Substitutions in a minibinder against a PadR family transcriptional regulator

The target is a PadR family transcriptional regulator from Amygdalobacter.

Target sequence: MGGDKTGMYYSVSAQLIECMILAIVAKADSYGYEISRSIKQVADIKESTLYPILKRLVNSSFLTTYEEEIQGRRRKYYHLTEEGQGQLAMLRSEWKTYRSVLDAIIVEGKTYDE

Starting minibinder, 92 residues: SSVEKRALGPRSPAEQYAFLRLQIEAGLRAETKDEFREAKYILWWIALLMGKYNGDPGLEEAAEMLRRSRTRRELDEAIEALSRALDALERR

This is the structural model for those sequences.
């Protein structure tokens, strides 16, 4: 068992990872390593999975990129676009609903009638 | 159309209408500056996506009104236009 695969009881879908990426970048412009580190707190994600998702978000115009040199190191930064803000707002609403339904079933034991 | 469908997610057309009407109700109840801004973004984005996906100029017009809104009154006017566009679309 590899060290990057321990501690995660529930898997995390690509849609939720996209939501997390948009939310992280909404708080401040960020770069791939920083985004990866934040997501790895709750999801066992590999770089080979993360970077295609980032590329897709850029291609969808939810993120733009720029490069900045800090202390001699060039980094590709991601910035949330206006379209990305709209998508994030929708995904946050989806998450609130999803969370509520899960809690009703898992925590409270409710059925579809309730 | 394919991009818009993907952004809207897996919802059926009926579920999309219900979701948007629920967000309209939330927008009408928005009281804080943050709630106002969030409601504006959600309503604008969903109206735009549905408008483009359905080829519906009424929804696209309502989306532009939402994007440009700055005051409570302007947001309410945009929501009314959105409601009318949804009513027309639902009758098809």
């Amino acid at each position: 068992m590899g060290g990057d695969k321990t501690g995660m009881y529930y898997s995390v879908s690509a849609q939720l990872i996209e939501c997390m990426i948009l939310a992280i970048v909404a708080k401040a412009d960020s770069y791939g390593y920083e985004i990866s580190r934040s997501i790895k707190q709750v999801a066992d994600i590999k770089e080979s999975t993360l970077y295609p998702i980032l590329k897709r978000l850029v291609n969808s115009s939810f993120l733009t990129t720029y490069e900045e040199e800090i202390q001699g190191r060039r980094r590709k930064y991601y910035h949330l676009t206006e379209e990305g803000q709209g998508q994030l707002a929708m995904l946050r609403s989806e998450w609130k609903t999803y969370r509520s339904v899960l809690d009703a079933i898992i925590v409270e034991g409710k059925t579809y009638d309730e | 159309s394919s991009v818009e469908k993907r952004a809207l997610g897996p919802r059926s057309p009926a579920e999309q209408y219900a979701f948007l009407r629920l967000q309209i109700e939330a927008g009408l109840r928005a009281e804080t500056k943050d709630e106002f801004r969030e409601a504006k973004y959600i309503l604008w984005w969903i109206a735009l996506l549905m408008g483009k996906y359905n080829g519906d100029p009424g929804l696209e017009e309502a989306a532009e009104m939402l994007r440009r809104s700055r005051t409570r009154r302007e947001l309410d006017e945009a929501i009314e236009a959105l409601s009318r566009a949804l009513d027309a679309l639902e009758r098809r």

All structures here are computed, and each effect on binding is judged from a prediction of the interface rather than measured.

Round 1. The substitutions E38L and I46S, both in binder helix 3, give a poorer predicted binder than the starting design, which remains the parent. One replaces an acid with a hydrophobic side chain, and the other replaces a hydrophobic side chain with a small hydroxyl-bearing one. Neither design is placed reliably on the target, so contacts cannot explain the difference.

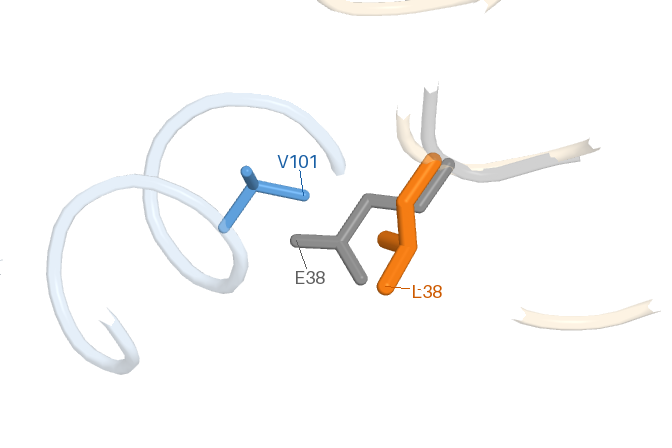
E38L near target V101, with the parent overlaid on the variant's pose; the old side chain is gray, the new one orange and target residues blue. Each close-up shows one of several predicted models, with close polar atoms joined by dashes; the discussion ignores those that don't recur across predictions.

Round 2. With A7E in helix 1 and Y41F in helix 3, the variant is a poorer predicted binder than the parent. Position 7 gains a negative charge, while position 41 keeps its ring but loses the hydroxyl that can form hydrogen bonds. The binding mode is uncertain before and after, and neither change is kept.

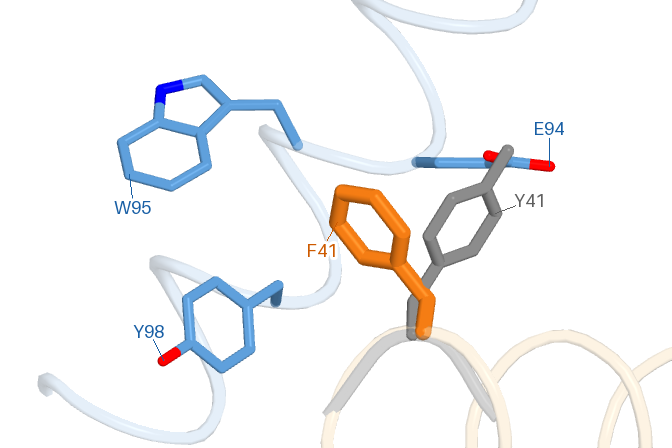
Y41F with target E94, W95 and Y98, the parent overlaid on the variant's pose.

Round 3. Pairing R11M, in the loop after helix 1, with F19L in helix 2 yields a poorer predicted binder. The pair removes a positive charge and an aromatic ring in favor of aliphatic side chains. Without a dependable model of either complex, the cause stays open, and the parent is retained.

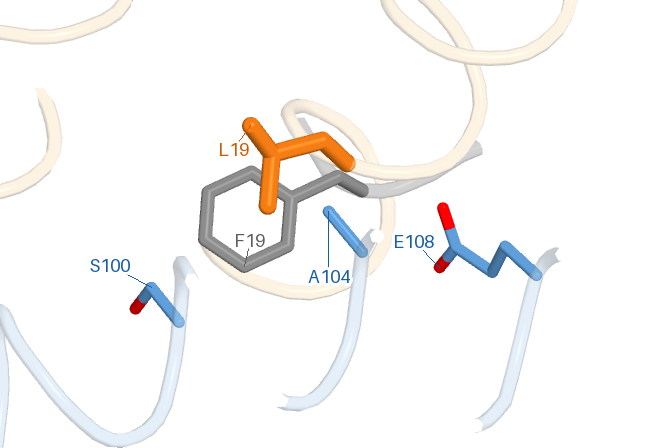
F19L with target S100, A104 and E108, the parent overlaid on the variant's pose.

Round 4. L8W in helix 1 and W45D in helix 3 make the design a poorer predicted binder. A bulky indole is added to one helix, while on the other an indole gives way to a short acid. The variant finds no well-defined site on the target, and both substitutions are dropped.

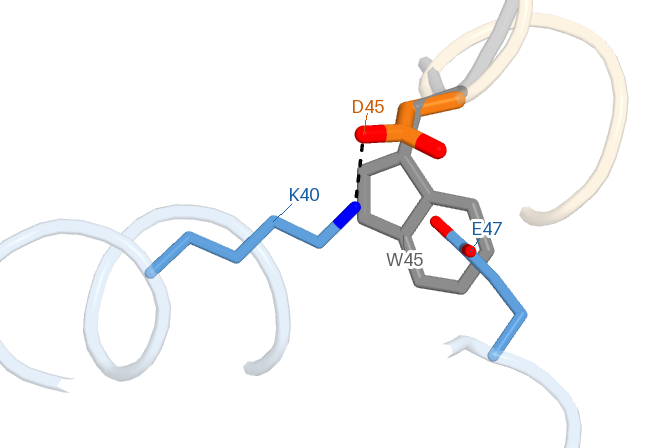
W45D with target K40 and E47, the parent superimposed on the variant.

Round 5. The variant carrying F19K in helix 2 and Y41Q in helix 3 is a poorer predicted binder. Both substitutions trade aromatic rings for flexible polar side chains. This may remove useful packing surface, but the docking is too uncertain to show it, and the parent stands.

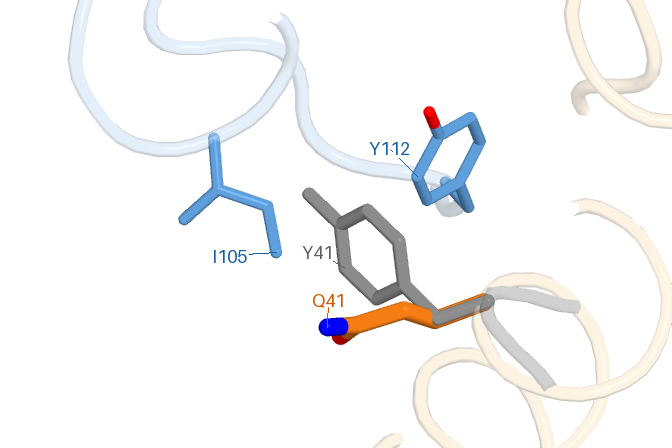
Y41Q with target I105 and Y112, the parent superimposed on the variant.

Round 6. Combining A7I in helix 1 with W45A in helix 3 produces a poorer predicted binder. Position 7 gains a branched hydrophobic side chain as position 45 shrinks to a methyl group. There are no trustworthy contacts to separate the two effects, and the pair is set aside.

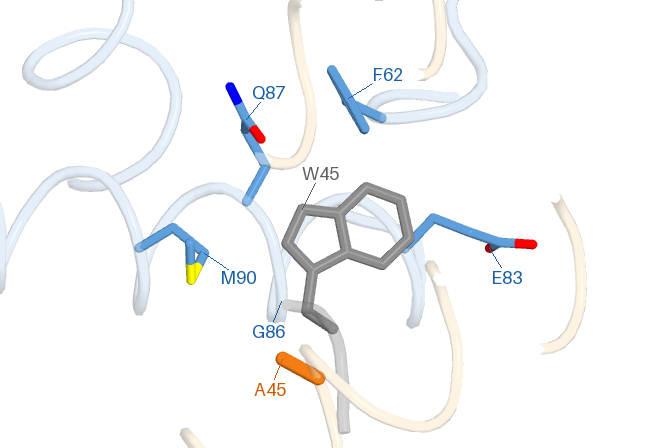
W45A with target F62, E83, G86, Q87 and M90.

Round 7. Q23M in helix 2 and R67K in helix 4 result in a poorer predicted binder. The first exchanges an amide for a nonpolar thioether; the second keeps the positive charge but offers fewer hydrogen-bond donors. The binder's position remains unresolved, and the parent is unchanged.

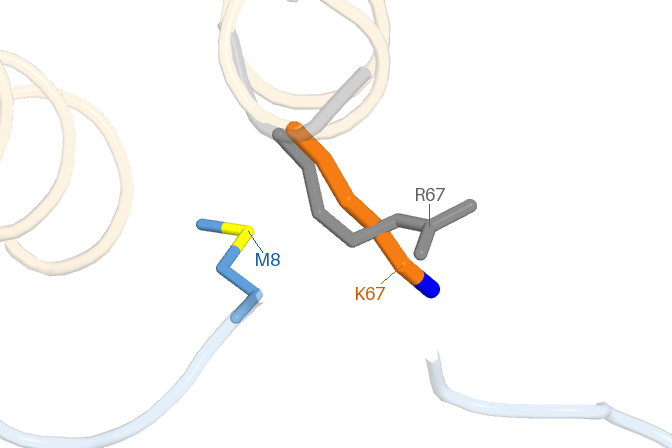
R67K with target M8, the parent overlaid on the variant's pose.

Round 8. After A7F in helix 1 and Q23L in helix 2, the design is a poorer predicted binder than the parent. Both add hydrophobic surface, yet together they fail to settle the binder at a definite site. Neither is carried forward.

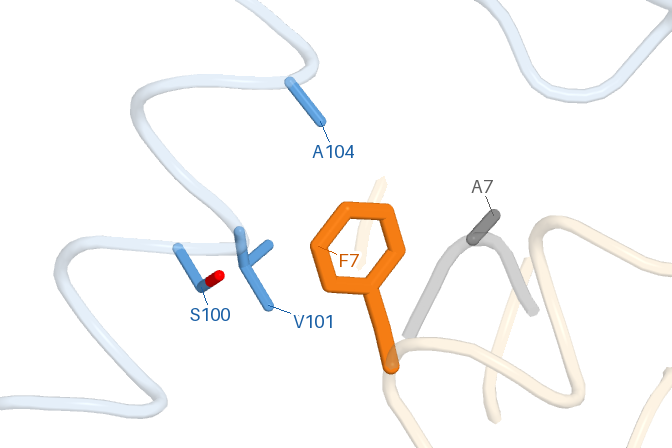
A7F with target S100, V101 and A104, the parent superimposed on the variant.

Round 9. Q23N in helix 2 and I42A in helix 3 give a far better predicted binder. Where the parent has no reliable placement, the variant docks in a defined way against a target helix. Binder N23 forms a hydrogen bond with target S93, and binder A42 rests against target A89. Both side chains are shorter than those they replace. Alanine plausibly lets the helices approach more closely than isoleucine does, and asparagine may hold its amide at a better distance from the serine, although neither can be credited alone. This variant becomes the parent.

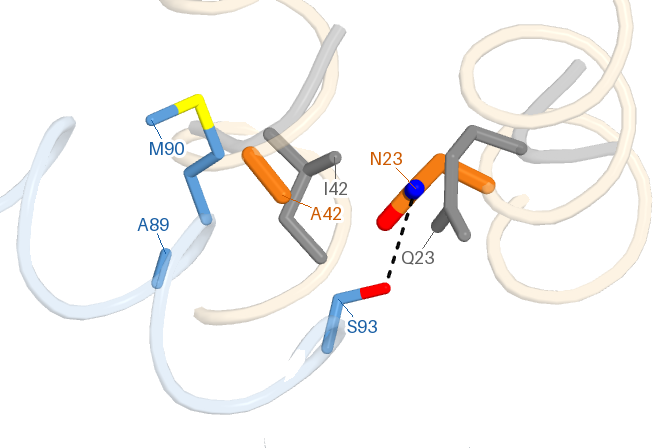
I42A and Q23N with target A89, M90 and S93.

Round 10. Adding A7I in helix 1 and R11Y in the following loop makes a better predicted binder. Binder A7 only grazes target Q87 and M90, whereas I7 packs against M90, a good match for a nonpolar side chain. The salt bridge from binder R11 to target E94 gives way to a marginal contact from Y11, and binder L49 loses its contact with M90. The new packing may outweigh these losses, but A7I is not tested alone, and it does not rescue the W45A variant of round 6. Both substitutions pass into the new parent.

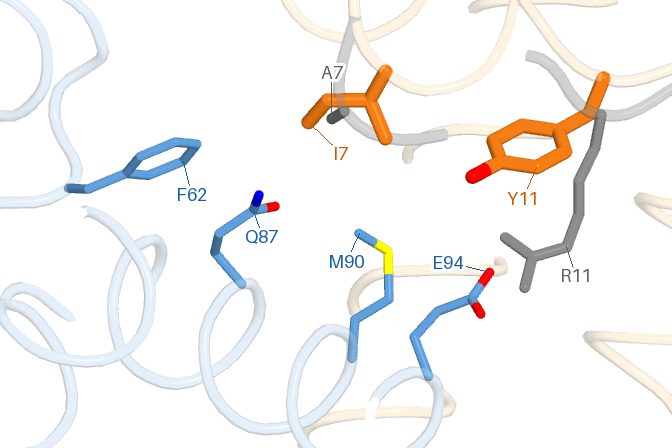
A7I and R11Y with target F62, Q87, M90 and E94.

Round 11. W44Y and W45N, adjacent in helix 3, leave a far poorer predicted binder. In the parent, W44 lies against target E82, E83 and G86, while W45 covers target F62, E83, G86, Q87 and M90 and hydrogen-bonds to Q87. The variant can no longer be placed with confidence. Because G86 has no side chain, it probably leaves a shallow hollow that broad indole rings fill better than smaller groups do. The parent keeps both tryptophans.

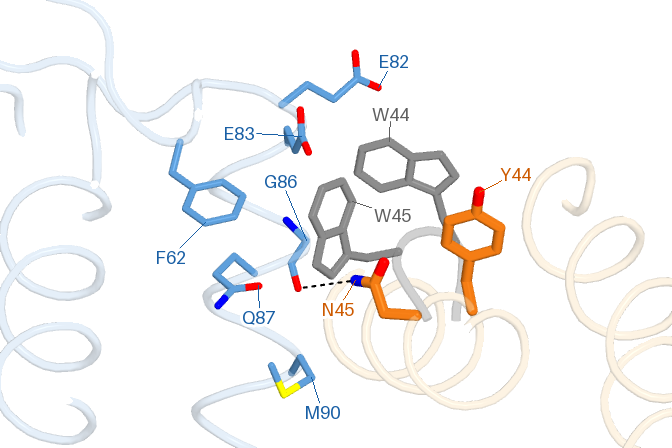
W45N and W44Y with target F62, E82, E83, G86, Q87 and M90.

Round 12. With Y11H in the loop and A42L in helix 3, the design is a much poorer predicted binder. The parent's Y11 only brushes target E94, its A42 sits directly against target A89, and the variant has no dependable binding mode. Crowding by leucine is a likely cause, consistent with the uncertain docking of every design bearing I42, though histidine may contribute. Neither substitution is retained.

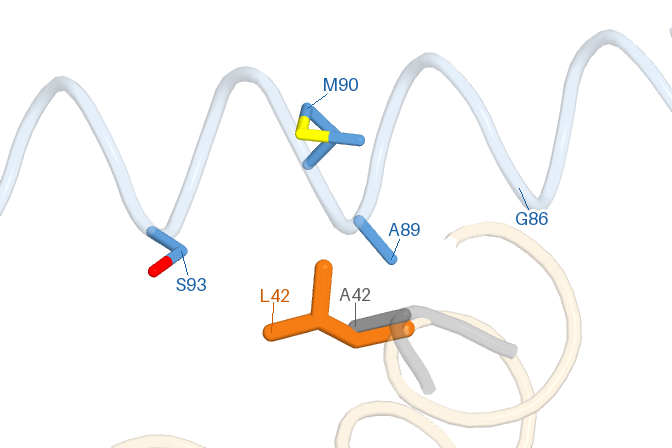
A42L with target G86, A89, M90 and S93.

Round 13. Y11K in the loop and W45R in helix 3 yield a poorer predicted binder. Binder K11 forms a salt bridge with target E94, which Y11 hardly reaches. Binder R45 preserves the packing against target F62, G86 and M90 and a hydrogen bond to Q87, but lacks the tryptophan's packing against E83 and Q87. Elsewhere, binder L49 regains target M90, and binder R6 loses its hydrogen bond to target S60. Arginine appears to be only a partial stand-in for the indole, with the restored salt bridge not making up the difference. The parent stays.

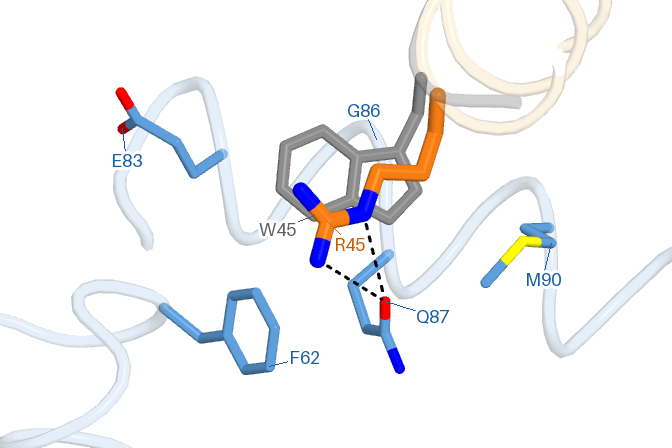
W45R with target F62, E83, G86, Q87 and M90.

Round 14. The helix 3 pair W44Q and W45R gives a far poorer predicted binder than the parent. R45 makes the same contacts as in round 13, but Q44 merely skims target E82, where tryptophan covers E82, E83 and G86. Binder L49 again gains target M90. The hydrogen bonds from binder R6 to target S60 and from binder R37 to target Q85 disappear, as does the salt bridge from binder R67 to target E82. The steeper decline than in round 13 suggests that W44 helps seat this end of the interface, although the two variants also differ at position 11. The pair is discarded.

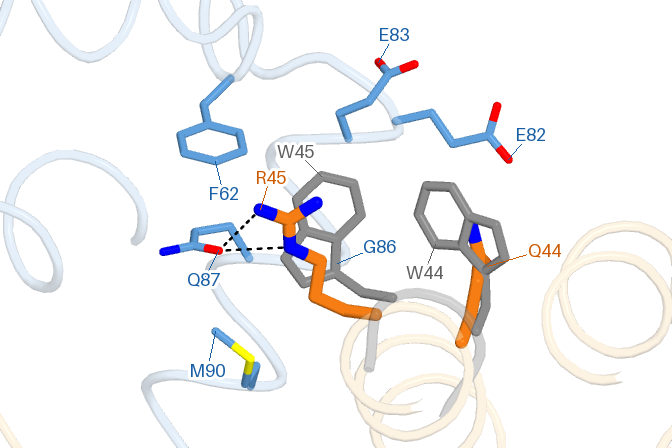
W45R and W44Q with target F62, E82, E83, G86, Q87 and M90.

Round 15. Introducing F19H in helix 2 and W44L in helix 3 makes a much poorer predicted binder. In the parent, F19 lies across target M90, S93 and E94, and W44 covers the patch around target G86; in the variant, the docking becomes uncertain. Histidine is smaller and more polar than phenylalanine, and leucine lacks the flat face of tryptophan, so packing may suffer at both sites. The parent is kept.

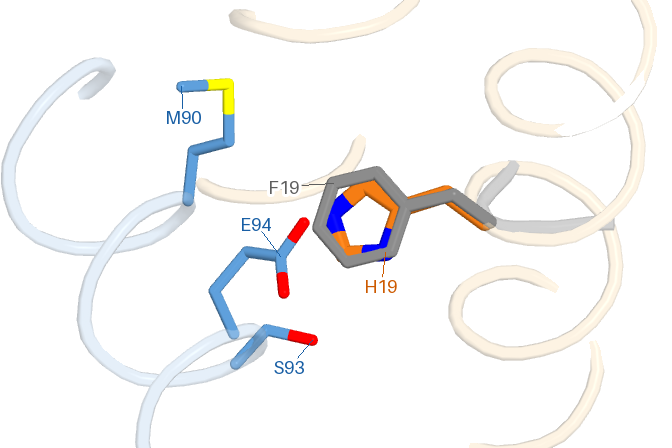
F19H with target M90, S93 and E94, the variant overlaid on the parent's pose.

Round 16. F19L in helix 2 and A42D in helix 3 produce a far poorer predicted binder. The parent's contacts from F19 to target M90, S93 and E94, and from A42 to target A89, have no reliable counterpart in the variant. Aspartate would put a charge against a methyl group that cannot compensate for its burial, and leucine may cover less surface than the ring. Either could account for the result, and neither is adopted.

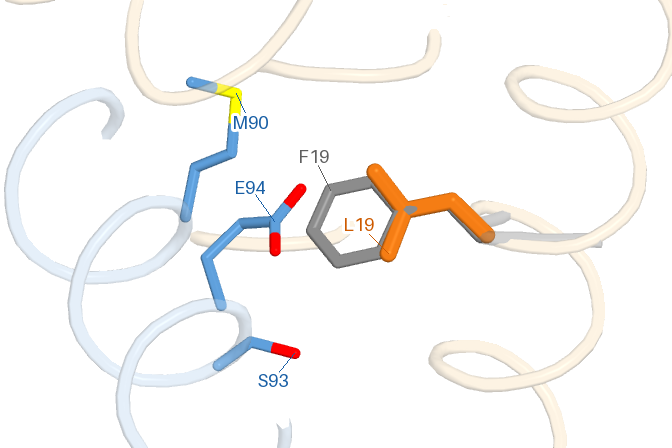
F19L with target M90, S93 and E94, the variant overlaid on the parent's pose.

The best design in the series is the round 10 variant, which carries A7I, R11Y, Q23N and I42A and is a far better predicted binder than the starting design.

Final sequence: SSVEKRILGPYSPAEQYAFLRLNIEAGLRAETKDEFREAKYALWWIALLMGKYNGDPGLEEAAEMLRRSRTRRELDEAIEALSRALDALERR

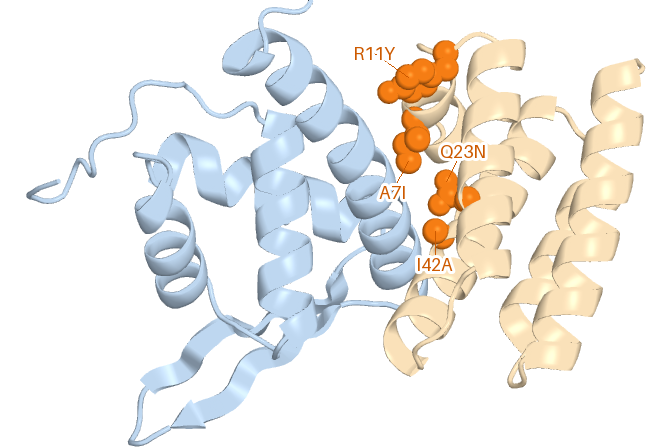
The whole final complex, with the target pale blue, the binder pale orange and the side chains that differ from the start as orange spheres.

The predictions favor a binder that lies closely along the target helix from E82 to E94, with large aromatic side chains beside a small one. Binder helix 3 supplies tryptophans at 44 and 45 around target G86, with W45 also reaching target F62, Q87 and M90, and an alanine at 42 opposite target A89. Helix 2 offers phenylalanine at 19 over target M90, S93 and E94, and a short amide at 23 for target S93. Binder I7 and I46 add nonpolar packing around M90.

Polar contacts border this core in the model, though their individual value is untested. Binder R6 hydrogen-bonds to target S60, and binder R37 and Y41 to target Q85, while binder E38 and R67 form salt bridges with target R92 and E82, respectively. A salt bridge from position 11 appears dispensable. With the caveat that all substitutions come in pairs, the predictions disfavor bulk or negative charge at 42, smaller or more polar replacements for either tryptophan, and loss of the phenyl ring at 19.